Fitting a nanobody to an aromatic site on an AraC family regulator

A site that mixes aromatic rings with exposed backbone and charged side chains poses a double problem: a binder must cover the nonpolar surface while finding partners for the polar groups it shields from water. The site considered here belongs to an AraC family transcriptional regulator from Cupriavidus, and the sequence may represent just one domain. All structures and binding outcomes described here come from computation, and none has been measured.

Target sequence: MTEPPARAILYIHTVSGYCPMPLYQSDSILLEAYYFGDDSESLRLPCGSVCVGAGAILVDGIEPRQLQALRWTPDFLSFDAQGTRHRYPVSRPALVGPGQARFALL

Starting nanobody: EVQLVESGGGLVQPGGSLTLSCAASGSTLYIFLMAWYRQAPGKKRELVAGIRYIGGTDYADSVKGRFTISRDNAKNSVYLQMNSLRAEDTAVYYCAVKLASDPAREHWGQGTLVTVSS

Folding the sequences together gives this model.
């Protein structure tokens, strides 16, 4: 199934040089999953920027091998930008371009 | 604050079926993880089944193939269909949830008793 919102986001971002949604400069994202008890998983991935869209988050500057090595489905994606921690419930990471990852917003 | 209301427990004969229900209520909630636990007399509380917001499930080996967890996100409700019940399934069953607002914190129901006996 193609994901038109991700294509639209990539088109706008690459064509205009501007993200029509909030675009953040951040040097990493943090992916987290939580389980019952004290159990959790986390992975910090270097990145260049984060674009927060209506149904998805697009992250640029991701090393594809690091994302492909992920063995669990994240519950949350967070990043620090402009002196603020931003945190979103997410699912289903996918590589959608050179160094670009899409996370479905929940 | 979230409130959990459990129902569906009772006495059932071996080989029978029960459906447990748990409804979560409170302010606007995103419940990313819902689960059923059980505790039999003299035993530690154990995870029976868990389910994520988009439906990923996990089951204890002892119940695989007999129990089915499901959730209705519009109703903030979780269900446990229990089939082919055995005496060893006798326990207090607890609903548990985790909220996106504080994902490390567990919220627990008061439990509902399931007794499997002739």
């Amino acid at each position: 199934m193609t994901e038109p919102p991700a294509r639209a986001i990539l088109y706008i971002h690459t064509v205009s040089g501007y993200c029509p949604m909030p675009l953040y400069q951040s040097d990493s994202i943090l992916l987290e999953a939580y389980y019952f008890g004290d159990d959790s998983e986390s992975l910090r991935l270097p990145c260049g920027s984060v674009c927060v869209g209506a149904g998805a988050i697009l992250v640029d500057g991701i090393e594809p091998r690091q994302l492909q090595a992920l063995r669990w489905t994240p519950d949350f994606l967070s990043f620090d930008a402009q002196g603020t921690r931003h945190r979103y419930p997410v699912s289903r990471p996918a590589l959608v371009g050179p160094g670009q990852a899409r996370f479905a917003l929940l | 604050e979230v409130q959990l209301v459990e129902s569906g427990g009772g006495l059932v004969q071996p080989g029978g079926s029960l459906t447990l229900s748990c409804a979560a209520s409170g302010s606007t909630l995103y419940i990313f993880l819902m689960a059923w636990y059980r505790q039999a007399p003299g035993k530690k509380r154990e995870l029976v089944a868990g389910i994520r917001y988009i439906g990923g499930t996990d089951y204890a080996d002892s119940v695989k193939g007999r129990f089915t967890i499901s959730r209705d996100n519009a109703k903030n409700s979780v269900y446990l269909q229990m089939n082919s019940l055995r005496a060893e399934d006798t326990a207090v069953y607890y609903c548990a949830v985790k909220l996106a607002s504080d994902p490390a914190r567990e919220h627990w129901g008061q439990g509902t008793l399931v007794t499997v006996s002739s």

Numbering is sequential along each chain and follows no antibody scheme. The site comprises target strand residues Y34, D75, F76, R87 and P89 and loop residues Y35, F36, G37 and L106. Each round makes one or more swaps in the template, the best nanobody so far.

Round 1 makes K98N+E106Q in CDR3, and the product is predicted to bind more weakly than the starting template. Binder K98 hydrogen bonds to the backbone of target Y35 and G37, whereas the shorter N98 holds no lasting contact. Q106 only grazes target G37, to which E106 was bonded. New contacts from binder L33 and Y37 apparently do not repay these losses.

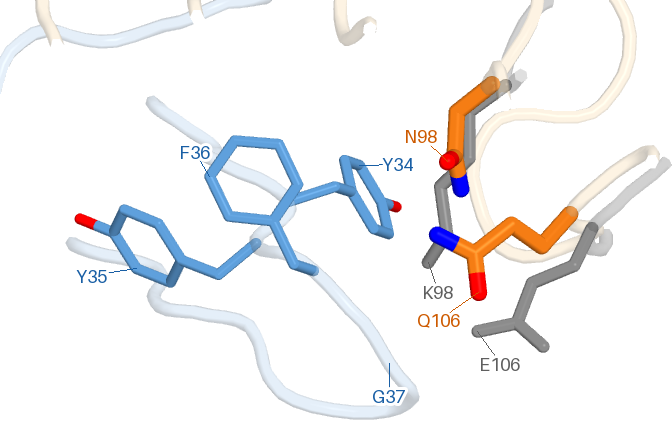
K98N+E106Q beside target Y34, Y35, F36 and G37, with old side chains in gray, new ones in orange and target residues in blue. The close-ups each come from a single predicted structure, whose polar contacts are dashed; only those that persist from model to model count as bonds in the text.

In round 2, A100P in CDR3 leaves the score essentially level, and the template stands. Like alanine, proline rests against target F76 and hydrogen bonds through its backbone to target R87, so its rigid ring seems tolerated without adding anything.

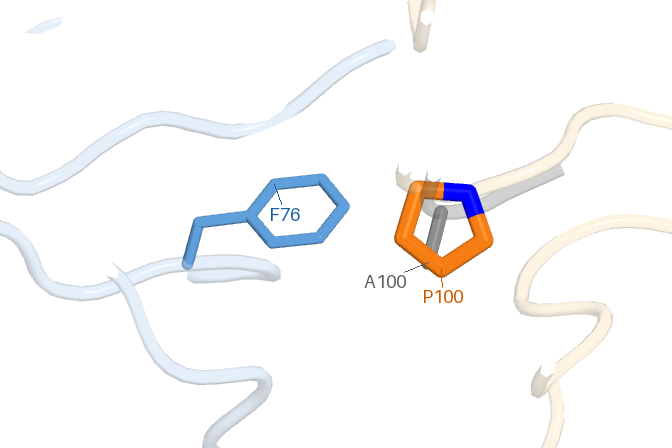
A100P beside target F76.

Round 3, L33K+P103N, is inferior by the score. In CDR1, L33 lies against target Y35 and F36, while P103 in CDR3 meets target Y34, F76 and R87. The variant cannot be placed reliably on the target. Polar replacements may suit these aromatic surfaces poorly, though the two effects cannot be separated.

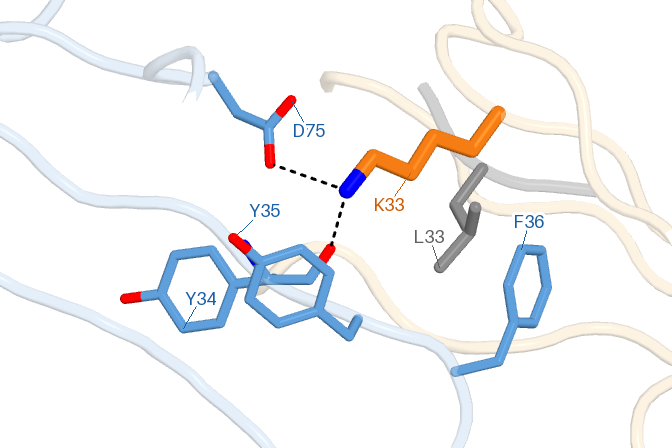
L33K among target Y34, Y35, F36 and D75.

Round 4 introduces R52K+G56R+E106Y, which is predicted to bind more tightly and becomes the template. In CDR2, K52 preserves arginine's salt bridge to target D75 and its bond to the Y34 backbone, while its packing shifts from target Y35 to F36 and D75. R56 merely brushes target F36. In CDR3, Y106 trades glutamate's bond to target G37 for packing against F36 and a bond to its backbone.

Binder Y37 also gains a bond to that backbone, and binder D58 and I54 now meet target F36 and L106, respectively, although binder A35 loses touch with F36. Fuller engagement of F36 plausibly explains the gain, but no single swap can claim it.

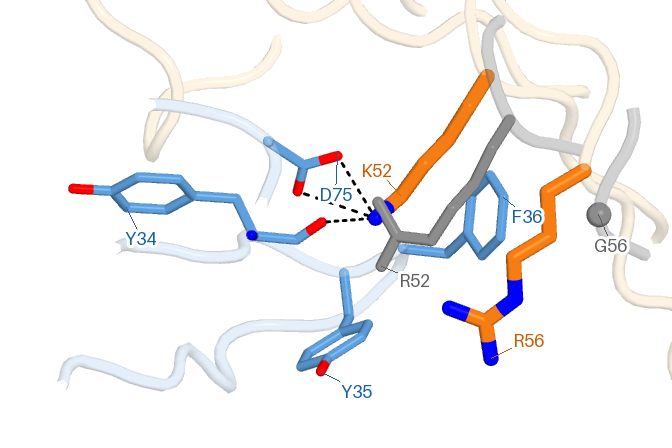
R52K+G56R near target Y34, Y35, F36 and D75.

With Y30W+G50R, round 5 is far inferior by the score. Template Y30 in CDR1 lies on target P89, and G50 in CDR2 just reaches target F36. No dependable complex emerges for the variant. Arginine may not fit where glycine sat, though the larger ring at position 30 could also contribute.

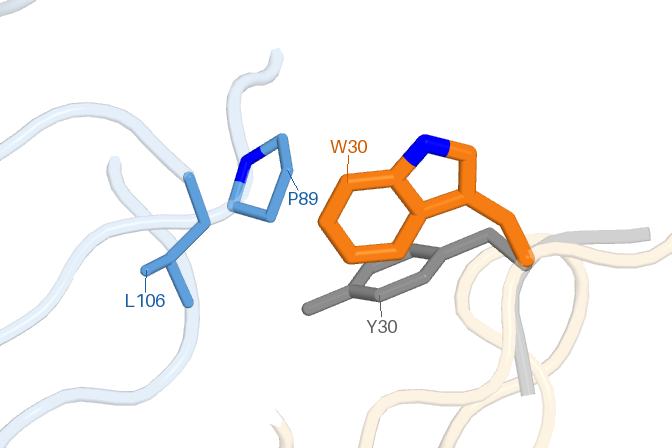
Y30W beside target P89 and L106.

Round 6 combines F32Y+A100R+A104Y, and predicted binding is much weaker. Binder F32 in CDR1, with A100 and A104 in CDR3, covers the target patch around Y34 and F76. All three replacements add bulk and polarity, which may overcrowd this patch, but the modelled arrangement is too uncertain to show how.

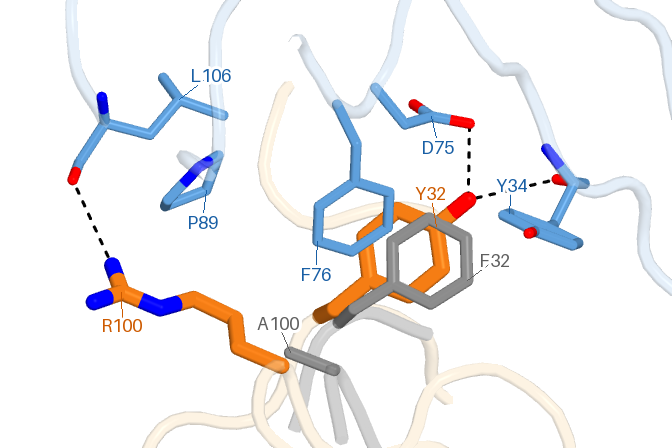
F32Y+A100R with target Y34, D75, F76, P89 and L106.

The swaps of round 7, Y30I+K52L+A100V, give a design markedly inferior by the score. L52 still touches target F36 but cannot supply lysine's salt bridge to D75 or its bond to Y34. I30 loses target P89, and V100 reaches it but gives up the backbone bond to target R87. Binder I54 also leaves target L106. The lost polar pairings are a likely part of the cost.

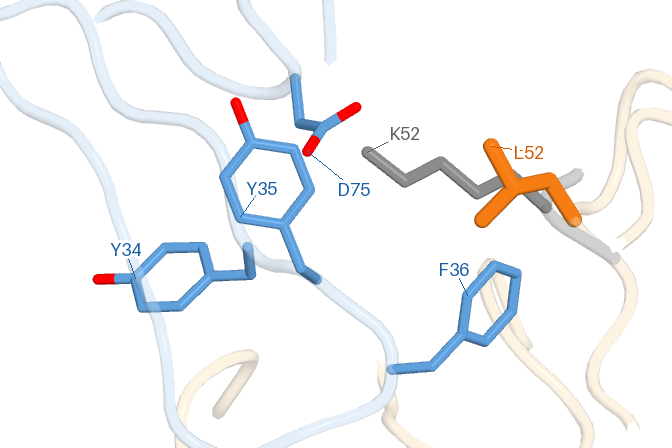
K52L near target Y34, Y35, F36 and D75.

Round 8 alters CDR2 through I51L+K52F+I54R and is expected to weaken binding greatly. The variant has no well-defined placement. It again removes the charged partner of target D75, and it puts a charge where binder I54 lay against target L106. Either could matter, while binder I51 had little contact to lose.

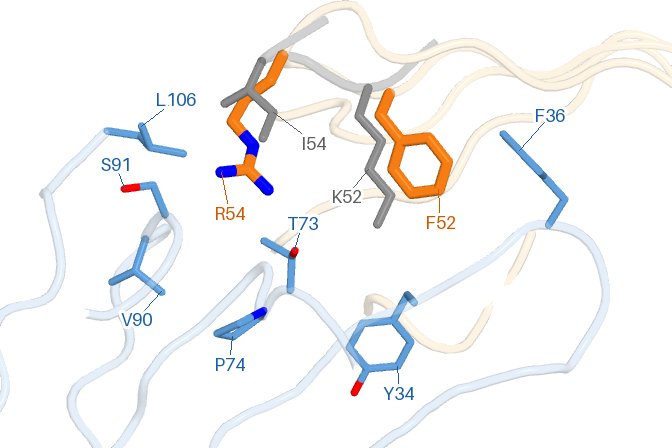
K52F+I54R with target residues including Y34, F36 and L106.

In round 9, the single CDR3 swap K98W is far inferior by the score. Lysine's flexible chain delivers an amino group to the backbone of target Y35 and G37. With tryptophan, no reliable binding mode is found, suggesting that a broad, rigid ring cannot replace this slender hydrogen bond donor.

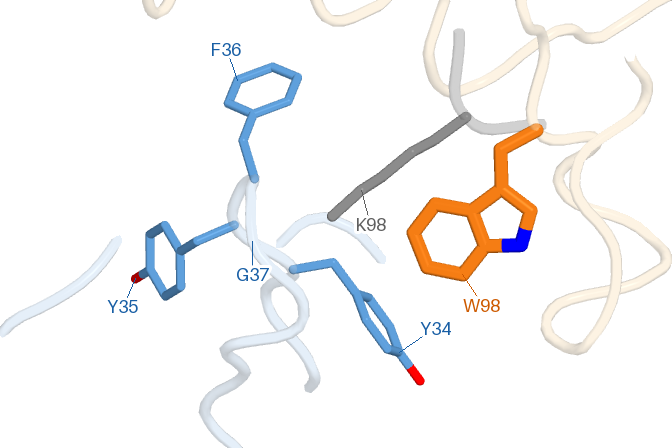
K98W beside target Y34, Y35, F36 and G37.

Round 10 takes F32Y alone, and this variant is predicted to bind more weakly. Phenylalanine contacts target Y34, D75 and F76, whereas tyrosine gains a hydrogen bond to D75 but loses Y34. The new bond may not compensate for the lost packing and the cost of stripping water from a hydroxyl.

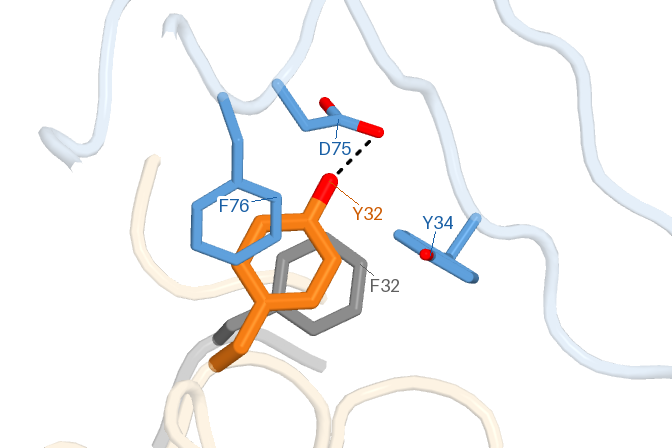
F32Y among target Y34, D75 and F76.

Round 11 makes L33D, with much weaker predicted binding. Leucine offers target Y35 and F36 a nonpolar surface, and the aspartate variant finds no convincing fit. A short, strongly hydrated carboxylate is probably costly to bury against these rings.

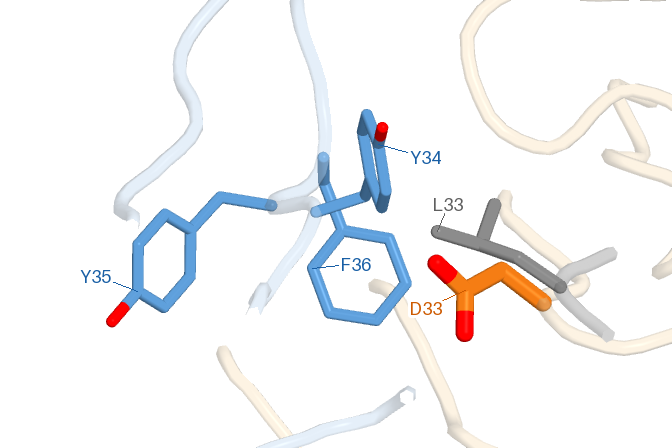
L33D beside target Y34, Y35 and F36.

In round 12, F32L+L33I is superior by the score, and both CDR1 swaps enter the template. L32 retains the contacts with target Y34, D75 and F76, and I33 those with target Y35 and F36. These unchanged partners do not explain the gain, although a subtly better fit is possible. Position 32 evidently need not be aromatic in this setting.

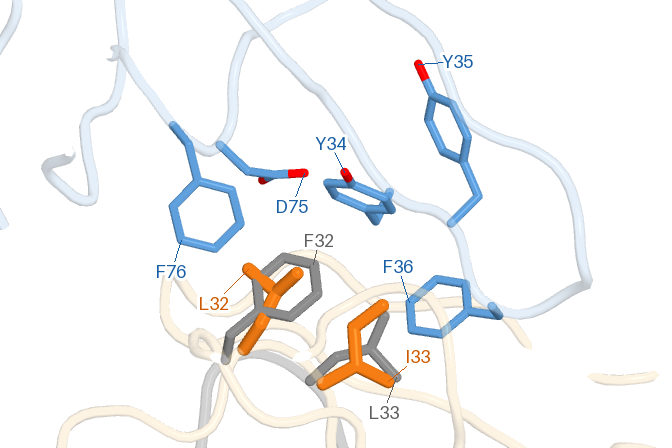
F32L+L33I with target Y34, Y35, F36, D75 and F76.

Round 13 pairs a CDR2 swap with one in CDR3, G50V+S101M, and the result is greatly inferior by the score. Its position on the target is unresolved. Binder S101 has no persistent contact, whereas G50 lies at the edge of target F36. As in round 5, crowding at position 50 is plausible, but neither round isolates it.

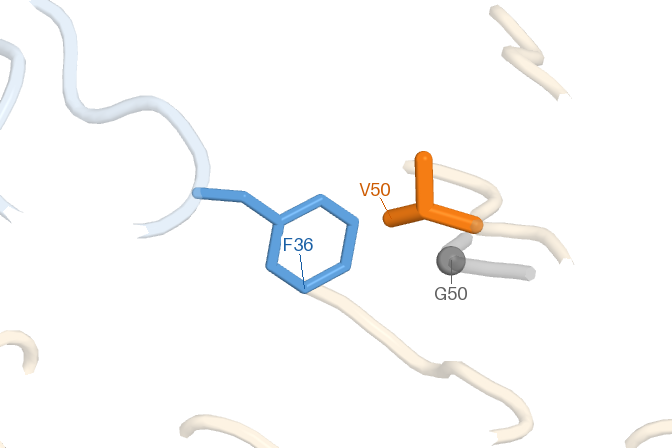
G50V beside target F36.

Round 14 makes L29F in CDR1, giving a design that is predicted to bind more tightly and is carried forward. Neither side chain holds a steady contact with the target, so the contacts offer no explanation. The ring might help support the shape of the binder's own loop.

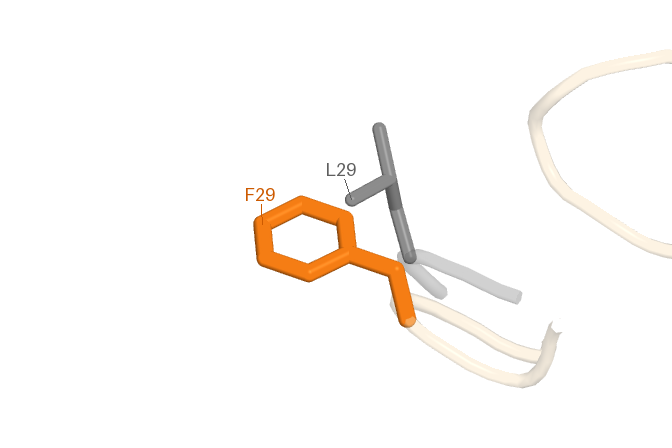
L29F, with no target residue near enough to be drawn.

In round 15, Y30R+Y53L+D58E proves inferior by the score. Template Y30 now spans target F76, P89 and L106, while arginine keeps P89 and bonds to the L106 backbone but loses F76. The two CDR2 swaps leave their own contacts unchanged, and binder A104 parts from target Y34. Reduced cover of the target's rings may account for the decline.

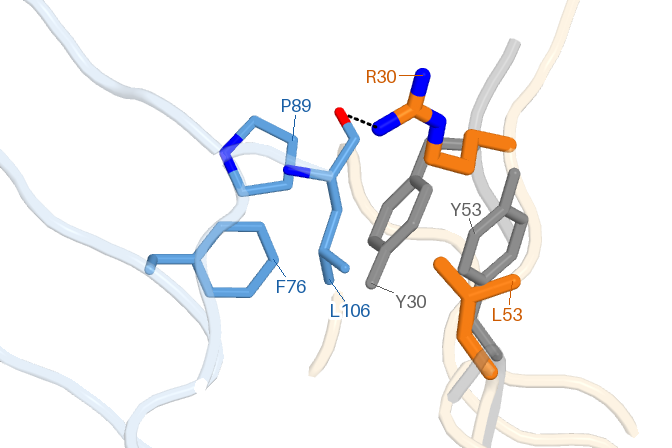
Y30R+Y53L near target F76, P89 and L106.

Round 16 applies Y30V alone, and weaker binding is predicted. Valine keeps none of tyrosine's contacts, presumably because it is too short. Elsewhere, binder L32, I54 and A100 lose their links to target Y34, L106 and R87, respectively. New contacts from binder Y53 to target L106 and from binder R56 to target T73 appear insufficient to compensate.

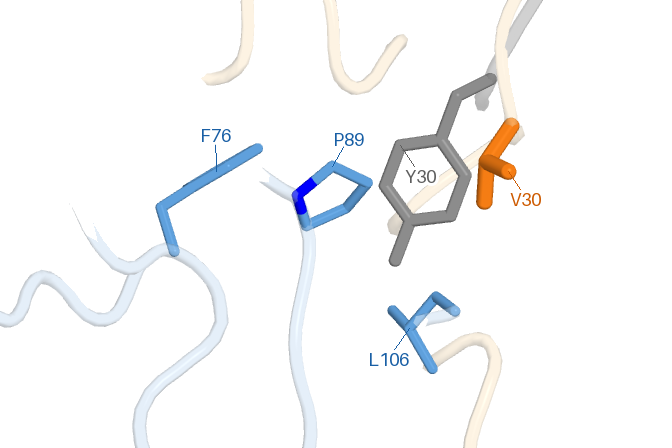
Y30V beside target F76, P89 and L106.

Round 17 uses Y30R+D58E, which is also inferior to the template by the score. E58 meets target F36 just as aspartate does. R30 lies against target L106 and bonds to its backbone but gives up F76 and P89. This points to the loss of tyrosine's broad face, although an effect of D58E cannot be excluded.

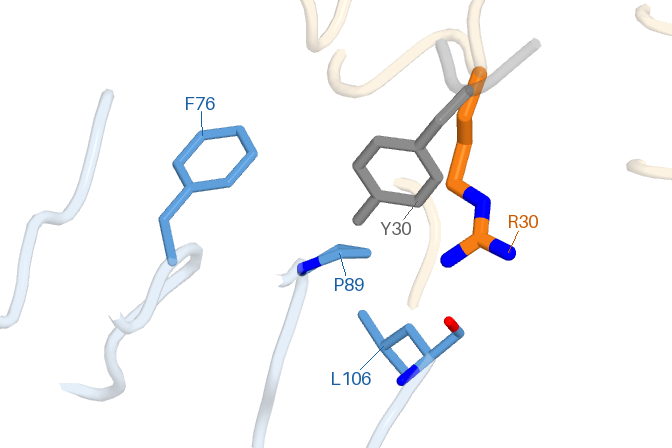
Y30R beside target F76, P89 and L106.

The best design overall is the template from round 14, carrying L29F+F32L+L33I+R52K+G56R+E106Y. It is far superior to the starting nanobody by the score, and its interface is predicted with moderate confidence.

Final nanobody: EVQLVESGGGLVQPGGSLTLSCAASGSTFYILIMAWYRQAPGKKRELVAGIKYIGRTDYADSVKGRFTISRDNAKNSVYLQMNSLRAEDTAVYYCAVKLASDPARYHWGQGTLVTVSS

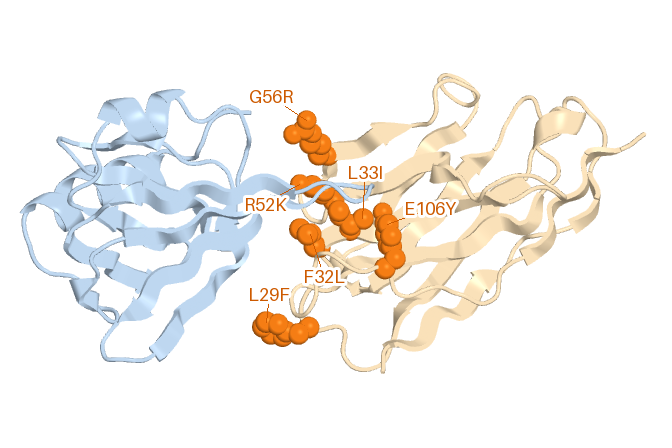
The whole final complex, with the target in pale blue, the binder in pale orange and side chains that differ from the start as orange spheres.

For this target, the predictions favor nonpolar cover of the rings, joined to well-placed polar bonds. Binder positions 32 and 33 suit hydrophobic side chains, with leucine and isoleucine the best pair tried, and position 30 suits a tyrosine that spans target F76, P89 and L106. Compact residues at binder positions 100, 103 and 104 complete the cover of target Y34 and F76, and phenylalanine is preferred at position 29 despite lacking direct contact. Binder K52 supplies a positive charge for target D75, binder K98 reaches the backbone of target Y35 and G37, and binder Y37 and Y106 bond to that of target F36. The predictions disfavor charge at position 33, tyrosine at 32, a short side chain at 30 and a bulky ring at 98. Less directly, since the evidence comes from combined swaps, they also argue against enlarging G50 or making position 52 nonpolar.